The binder covers a patch of helices and an adjoining strand-and-loop segment on a barstar (barnase inhibitor) domain-containing protein from Actinomycetes.

Target sequence: MPAWLSVALWSREYQRQGRPDAPAGQVFALGGQHIVDRDTFYCAIGEAINGPGGYFGWNLDALDDCLRGGWGATTPFTLHWDFSAEARTRLAELVPAGDRELALFDLLLEIFEERGVSVILR

Starting binder, a 118-residue nanobody: EVQLVESGGGLVQPGGSLRLSCAASGFSLSRYGMSWVRQAPGKGLEWIGRILRLQYIKYNPSLQSLVTISRDNSKNTLYLQMNSLRAEDTATYYCARDIKYKDSYDYWGQGTTVTVSS

A model of the two together, with the target as the first chain:
Amino acid sequence: MPAWLSVALWSREYQRQGRPDAPAGQVFALGGQHIVDRDTFYCAIGEAINGPGGYFGWNLDALDDCLRGGWGATTPFTLHWDFSAEARTRLAELVPAGDRELALFDLLLEIFEERGVSVILR
Amino acid sequence: EVQLVESGGGLVQPGGSLRLSCAASGFSLSRYGMSWVRQAPGKGLEWIGRILRLQYIKYNPSLQSLVTISRDNSKNTLYLQMNSLRAEDTATYYCARDIKYKDSYDYWGQGTTVTVSS
């Protein structure tokens, strides 16, 4: 089962249960202490927004789609990213960005900012 | 004053290539997300792709193999390279500035028309 299909099925069940997105203006706590790579980042953001085992993207495109609504949160919102200095060093993986490569951490921050997420680095 | 001016459209043979340009003025392209969008005759708008401020590019999956978006910040110009063009790619092509926080655009160019025909 491709990860994309699993995500689509979970989203449908989430909406079917009548669980609305959290309203705009919320504050979520992203615990960065266990973020050691991209996969653990997506686990952490999913838990921060949707609770244990929750989903909020599995790559940059999916994260951007989740920030459009229907996946647990309504933008704008605030994200308190705890242990973010440590996460920055661990998410230093270079990702293609046009004709250059940029750290995954920086691209995550760009996507959050583009979608109205105020990220507070702690 | 914000302006976006597309150019580079025209008549092209099937299988051909074109590079479209979008010259921006009144703002710096490096500070905004930008999109390419097209509209075929009698059809709705179709999003082609977006480039974010740090040059992360997201494409419409159905067009990803046919197009390449790039940006030259020193010329304040956005580009759309199109390859292996087909009759169904005939459309007016627009560049647009993304509104931060929304799936919408606050400024559009007037468009440049691409006609793919023998």

Every structure here is modeled, and every binding outcome is a prediction drawn from those models, not a measurement. Numbering runs sequentially along each chain rather than following an antibody scheme. Each trial makes one substitution in a binding loop (CDR) of the parent sequence, meaning the best design so far.

## Trial 1: Y56N

Problem: The starting binder has no reliable pose, so the contacts of its CDR2 residue Tyr56 are unknown. Would Y56N be predicted to bind less well?

Solution: Yes, less well, and the pose remains uncertain. Losing the aromatic surface may matter, but no contacts confirm this.

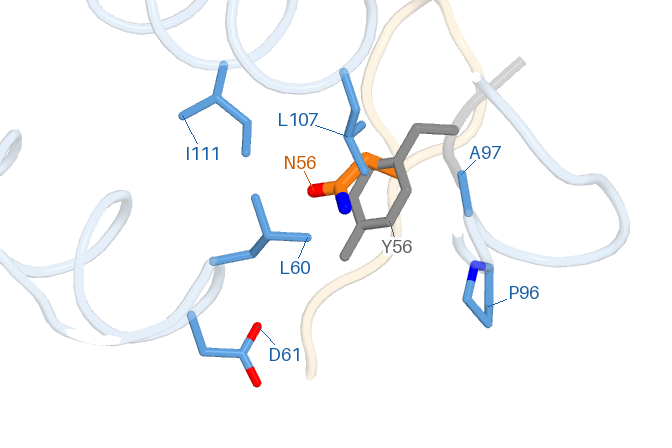
Y56N, with the old side chain gray, the new one orange, and target residues including Leu60, Leu107 and Ile111 blue. Dashes in these pictures mark polar contacts in a single prediction; the description keeps to bonds found in a majority of the models.

## Trial 2: R53V

Problem: Arg53 in CDR2 likewise has no known partners. Is R53V expected to keep, gain or lose binding?

Solution: It is likely to lose binding, so the parent sequence stands. With the binder still unplaced, contacts cannot explain why.

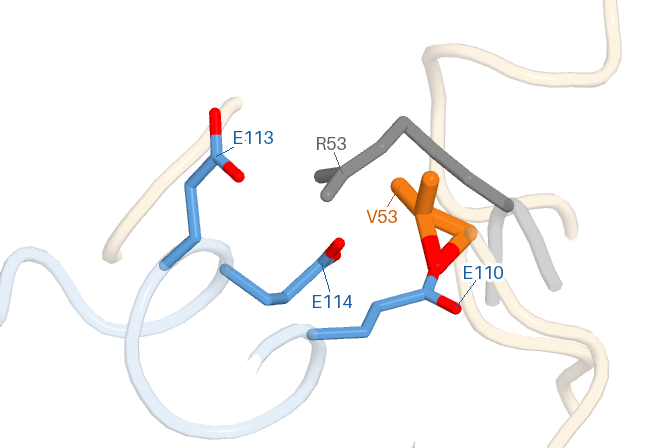
R53V with target Glu110, Glu113 and Glu114.

## Trial 3: Y56W

Problem: Y56W enlarges the ring system at binder position 56, whose contacts are still unknown. Does it improve predicted binding?

Solution: Yes, greatly, and Y56W is carried forward. The binder now takes a defined pose, with Trp56 against target Leu60, Asp61, Asp64, Leu107 and Ile111. The broad indole probably covers this hydrophobic patch while tolerating its acidic rim.

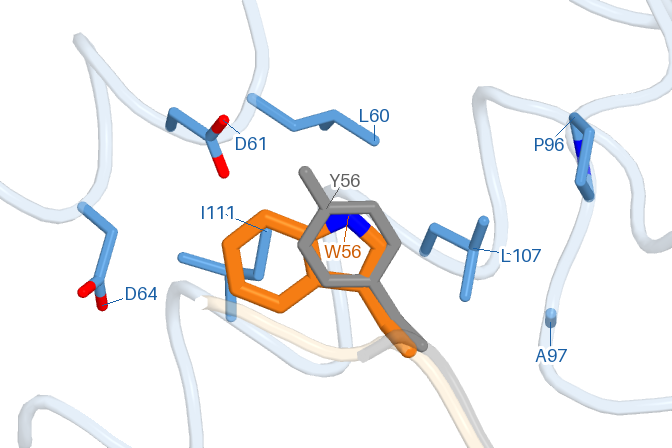
Y56W with target Leu60, Asp61, Asp64, Leu107 and Ile111.

## Trial 4: L54V

Problem: Leu54 in CDR2 rests on target Leu102 and Glu110, with a backbone hydrogen bond to the latter. Would L54V weaken modeled binding?

Solution: Yes, it would. Val54 touches both residues, but it and binder Arg53 lose their backbone hydrogen bonds to target Glu110, although Arg53 gains a salt bridge there. Branching nearer the backbone may shift the loop.

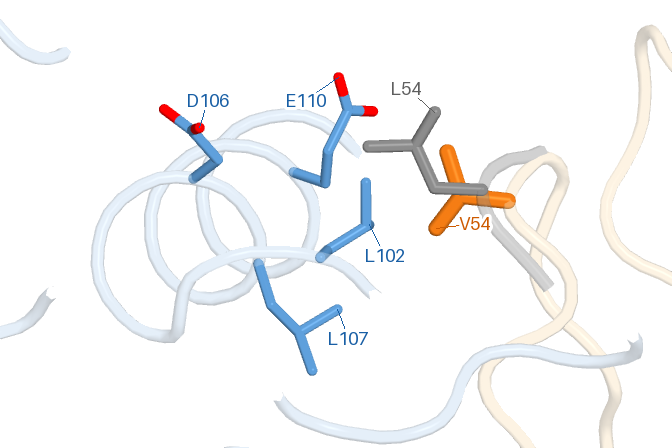
L54V with target Leu102, Asp106, Leu107 and Glu110.

## Trial 5: I57H

Problem: Ile57 in CDR2 makes no consistent contact with the target. Should we expect I57H to keep, gain or lose binding?

Solution: Expect a large loss, with no dependable pose. Target contacts do not explain this; isoleucine may support the loop from within the nanobody.

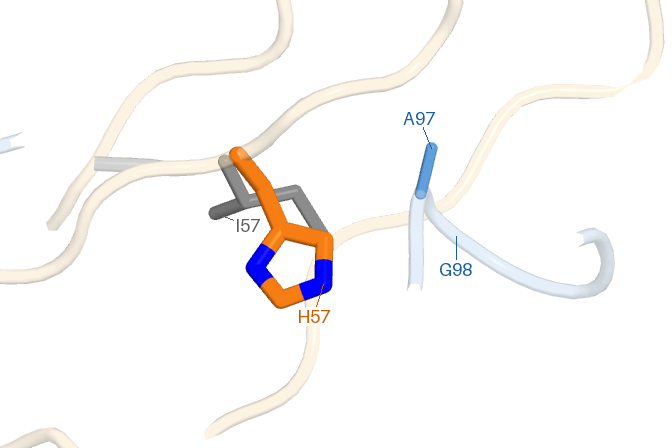
I57H with target Ala97 and Gly98.

## Trial 6: W56H

Problem: Binder Trp56 covers target Leu60, Leu107, Ile111 and two neighboring aspartates. Does W56H make the modeled binder stick better?

Solution: No, predicted binding is far worse, and the placement becomes uncertain. Histidine is probably too small and polar for this patch.

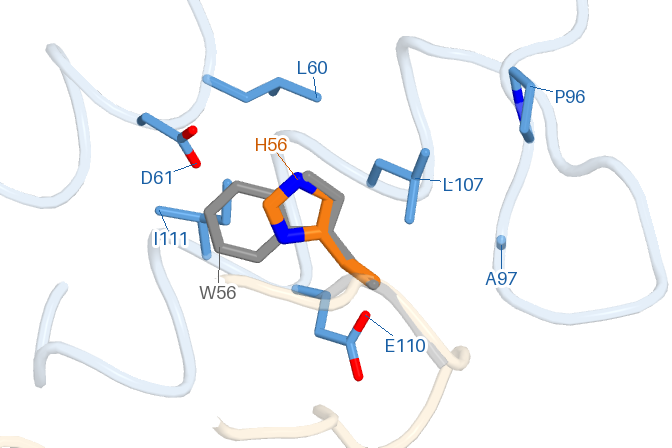
W56H with target Leu60, Asp61, Leu107 and Ile111.

## Trial 7: K100Y

Problem: Lys100 in CDR3 lies against target Glu113 and Glu114, forming a salt bridge with Glu113. Would K100Y be predicted to bind less well than the parent sequence?

Solution: Yes, far less well, with no clear pose. Neutral tyrosine cannot replace the charge pair, which likely accounts for part of the loss.

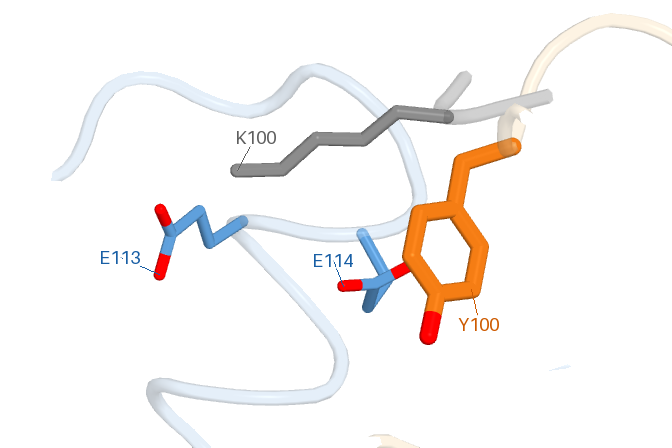
K100Y laid onto the parent's pose, with target Glu113 and Glu114.

## Trial 8: K100R

Problem: K100R puts arginine in place of the binder lysine that pairs with target Glu113. Is binding expected to hold, rise or fall?

Solution: It is expected to fall sharply, again without a reliable pose. Charge alone appears insufficient, and lysine's slimmer tip may fit where arginine's broad one does not.

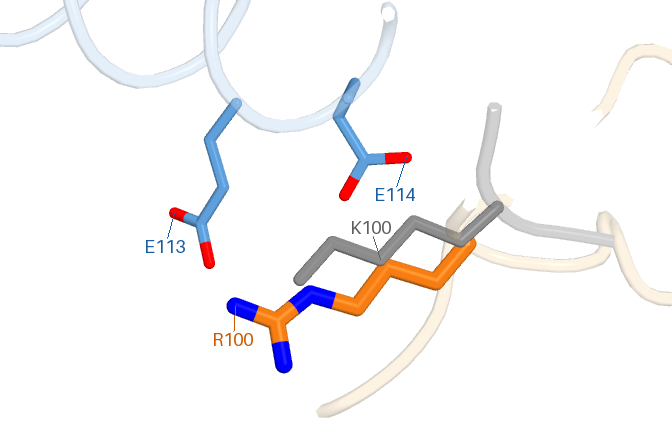
K100R laid onto the parent's pose, with target Glu113 and Glu114.

## Trial 9: K58E

Problem: Lys58 in CDR2 forms salt bridges with target Asp64 and Asp65, and also sits near the target's positive Arg115. Does K58E improve computed binding?

Solution: No, it makes it much worse, and no settled pose emerges. Repulsion from two aspartates probably outweighs any attraction to the arginine.

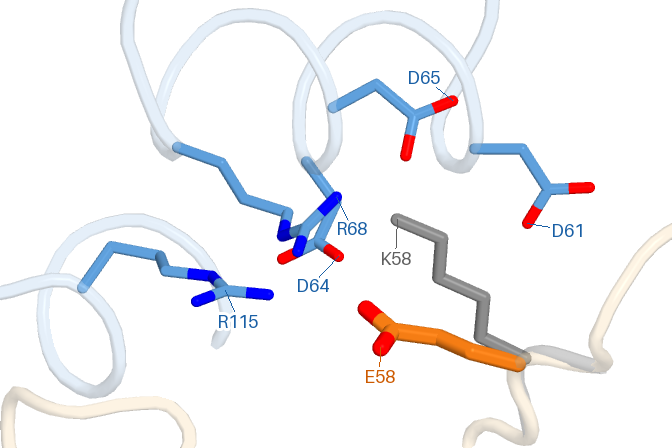
K58E laid onto the parent's pose, with target Asp64, Asp65, Arg68 and Arg115.

## Trial 10: G33A

Problem: Gly33 in CDR1 has no lasting target contact. Would G33A be predicted to bind less well?

Solution: No, it is predicted to bind better, and G33A joins Y56W in the parent sequence. Ala33 just grazes target Glu114, while binder Trp56 loses contact with target Asp64. The methyl group may fill a small gap or steady the loop.

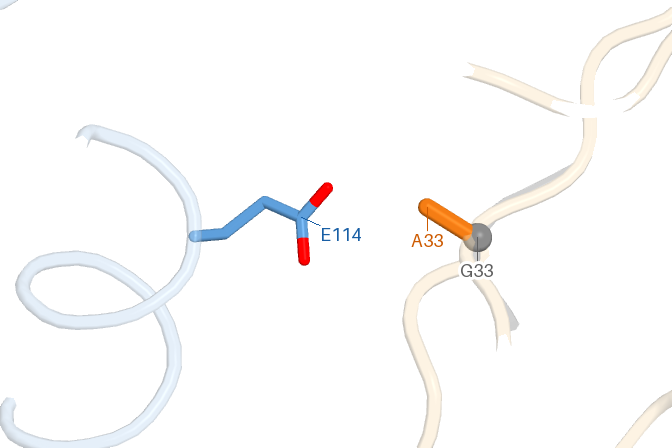
G33A with target Glu114.

## Trial 11: L54E

Problem: Binder Leu54 still contacts target Leu102 and Glu110. Is L54E expected to keep, gain or lose binding?

Solution: It is likely to lose a great deal, and the binder cannot be placed reliably. Glutamate presumably sacrifices hydrophobic contact while bringing negative charge beside target Glu110.

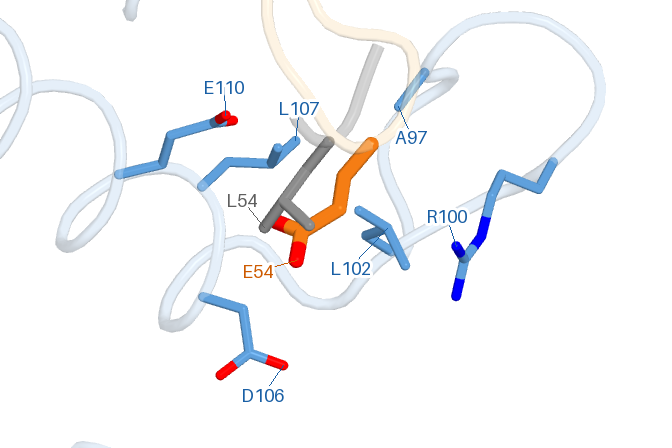
L54E laid onto the parent's pose, with target Leu102, Asp106 and Glu110.

## Trial 12: W56F

Problem: Binder Trp56 now touches target Leu60, Asp61, Leu107 and Ile111. Does W56F strengthen predicted binding?

Solution: No, it weakens it greatly and leaves the pose unresolved. Aromatic character seems insufficient, since phenylalanine offers less surface and no polar group for the acidic rim.

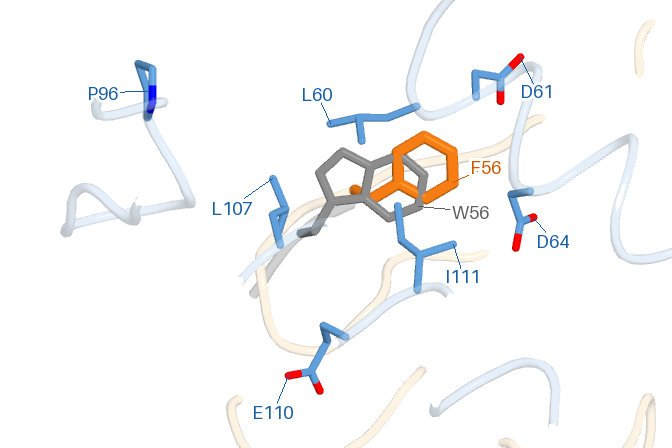
W56F with target Leu60, Asp61, Leu107 and Ile111.

## Trial 13: Q55L

Problem: Gln55 in CDR2 meets target Ala97 and Gly98, bonding backbone to backbone with Gly98. Would Q55L bind less well in the model?

Solution: Yes, less well. Leu55 keeps those contacts and adds target Arg100, but binder Arg50 loses its salt bridge to target Glu114. The cause is unclear, though this edge may suit a polar side chain.

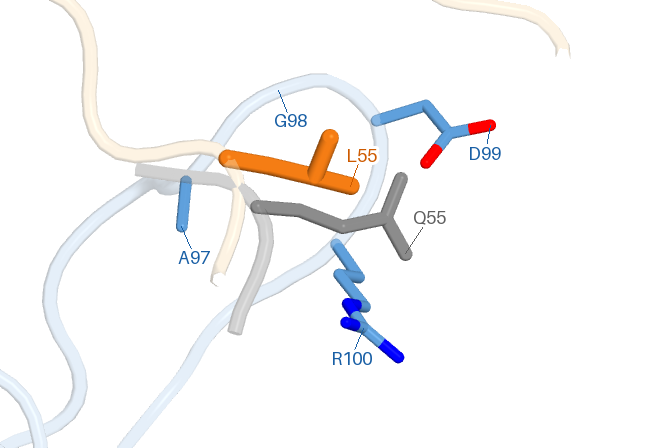
Q55L with target Ala97, Gly98, Asp99 and Arg100.

## Trial 14: A33L

Problem: Binder Ala33 lightly brushes target Glu114. Should A33L be expected to keep, gain or lose binding?

Solution: A large loss is predicted. Leu33 still only brushes that glutamate. Some contacts form elsewhere, but binder Arg50 loses its salt bridge to target Glu114, and binder Arg53 and Leu54 lose their backbone hydrogen bonds to target Glu110. The extra bulk probably displaces CDR2.

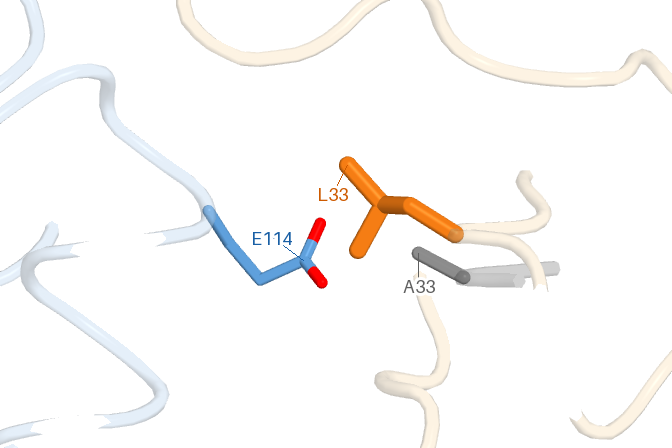
A33L with target Glu114.

## Trial 15: W56Y

Problem: W56Y restores tyrosine where binder Trp56 meets target Leu60, Asp61, Leu107 and Ile111. Does it improve modeled binding?

Solution: No, modeled binding is worse. Tyr56 keeps the three hydrophobic partners and hydrogen-bonds to target Asp61, perhaps partly offsetting its smaller ring. This variant differs from the start only by G33A yet has a defined pose, suggesting that alanine helps seat the binder.

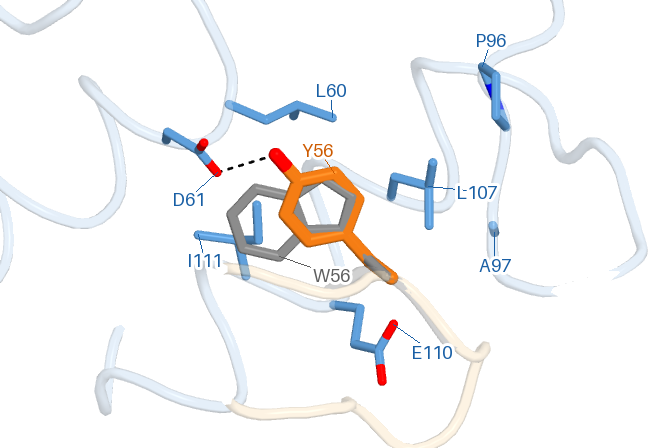
W56Y with target Leu60, Asp61, Leu107 and Ile111.

## Trial 16: W56K

Problem: Binder Trp56 touches target Asp61 as well as the hydrophobic patch. Would W56K be predicted to bind less well?

Solution: Yes, far less well, with no trustworthy pose. Burying a charge among hydrophobic residues probably costs more than a nearby aspartate can repay.

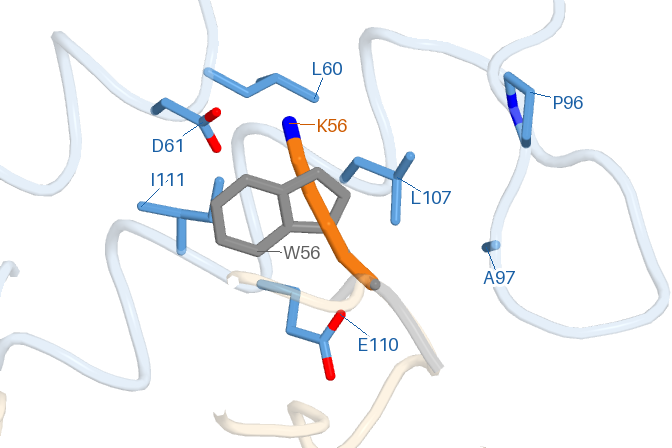
W56K laid onto the parent's pose, with target Leu60, Asp61, Leu107 and Ile111.

## Trial 17: L52I

Problem: Leu52 in CDR2 nestles against target Glu110, Ile111 and Glu114. With L52I, is binding expected to hold, rise or fall?

Solution: It is expected to fall steeply. Ile52 misses target Ile111, and binder Arg53 and Leu54 lose their backbone hydrogen bonds to target Glu110, though Arg53 gains a salt bridge to it. Moving the branch point apparently spoils a close fit.

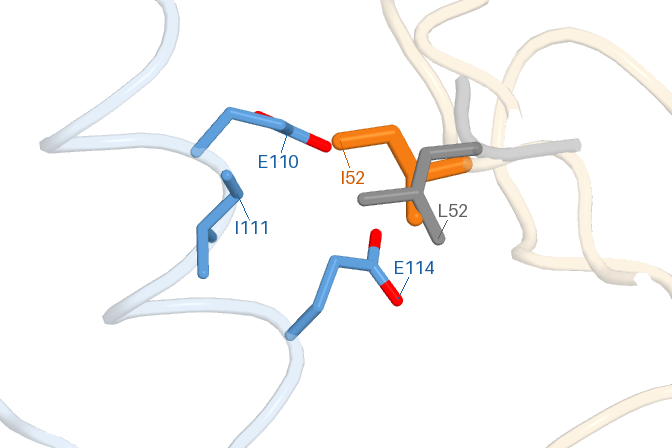
L52I with target Glu110, Ile111 and Glu114.

## Trial 18: Y101G

Problem: Tyr101 in CDR3 leans on target Arg115 and Gly116 and bonds backbone to backbone with target Glu114. Does Y101G improve predicted binding?

Solution: Yes, and Y101G is carried forward. Gly101 keeps the hydrogen bond but gives up the packing, and binder Arg50 loses its salt bridge to target Glu114. These losses do not explain the gain; glycine may relieve crowding or backbone strain.

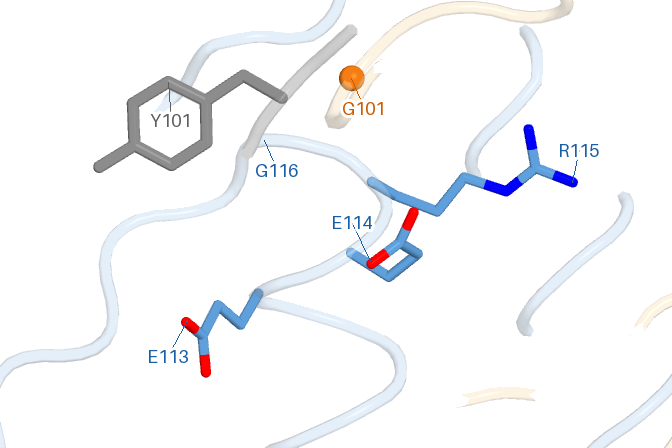
Y101G with target Glu113, Glu114, Arg115 and Gly116.

## Trial 19: W56L

Problem: Binder Trp56 remains against target Leu60, Asp61, Leu107 and Ile111. Would W56L be predicted to bind less well than the new parent sequence?

Solution: Yes, far less well, and its placement is uncertain. Leucine is hydrophobic but probably lacks the reach and flat face needed here.

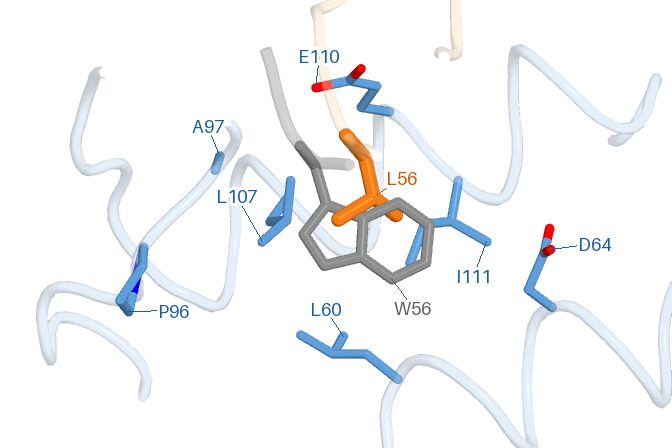
W56L with target Leu60, Asp64, Leu107 and Ile111.

## The best design and what the target favors

The best design is G33A+Y56W+Y101G. It has a confidently modeled interface and is predicted to bind far better than the start.

Final sequence: EVQLVESGGGLVQPGGSLRLSCAASGFSLSRYAMSWVRQAPGKGLEWIGRILRLQWIKYNPSLQSLVTISRDNSKNTLYLQMNSLRAEDTATYYCARDIKGKDSYDYWGQGTTVTVSS

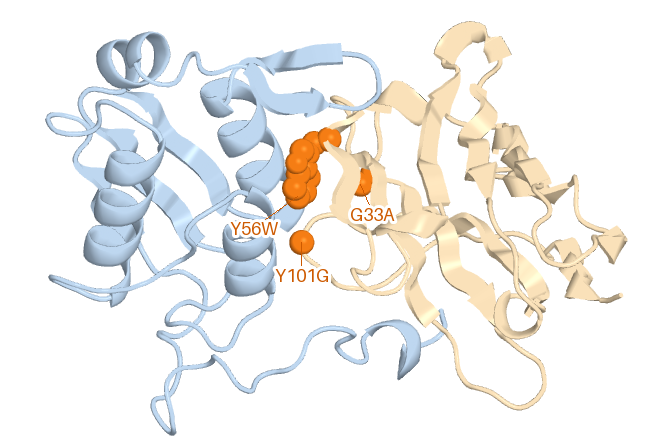
The final complex, with the target pale blue, the binder pale orange, and the side chains changed by G33A+Y56W+Y101G as orange spheres.

The predictions favor a closely fitted hydrophobic center supplied by CDR2. Binder position 56 does best with tryptophan over target Leu60, Leu107 and Ile111, with tyrosine a weaker substitute. Leucine suits binder positions 52 and 54, where it preserves the loop's backbone hydrogen bonds to target Glu110. Glutamine is preferred to leucine at binder position 55, whose backbone pairs with target Gly98.

Around that center, the models favor complementary charges: binder Lys58 against target Asp64 and Asp65, and binder Lys100 against target Glu113. The final model also pairs binder Arg50 with target Asp64, binder Arg53 with target Glu113, and binder Asp103 with target Arg68 and Arg115, although positions 50 and 103 are untested. Beside target Glu114, small binder residues fare best, with alanine at 33 and glycine at 101.

The predictions argue against acidic side chains at binder positions 54 and 58, branching next to the backbone at 52 and 54, bulk at 33, and smaller side chains at 56. They also favor keeping the binder's Ile57, despite its lack of steady target contact, and its Lys100, where even arginine is a poor replacement.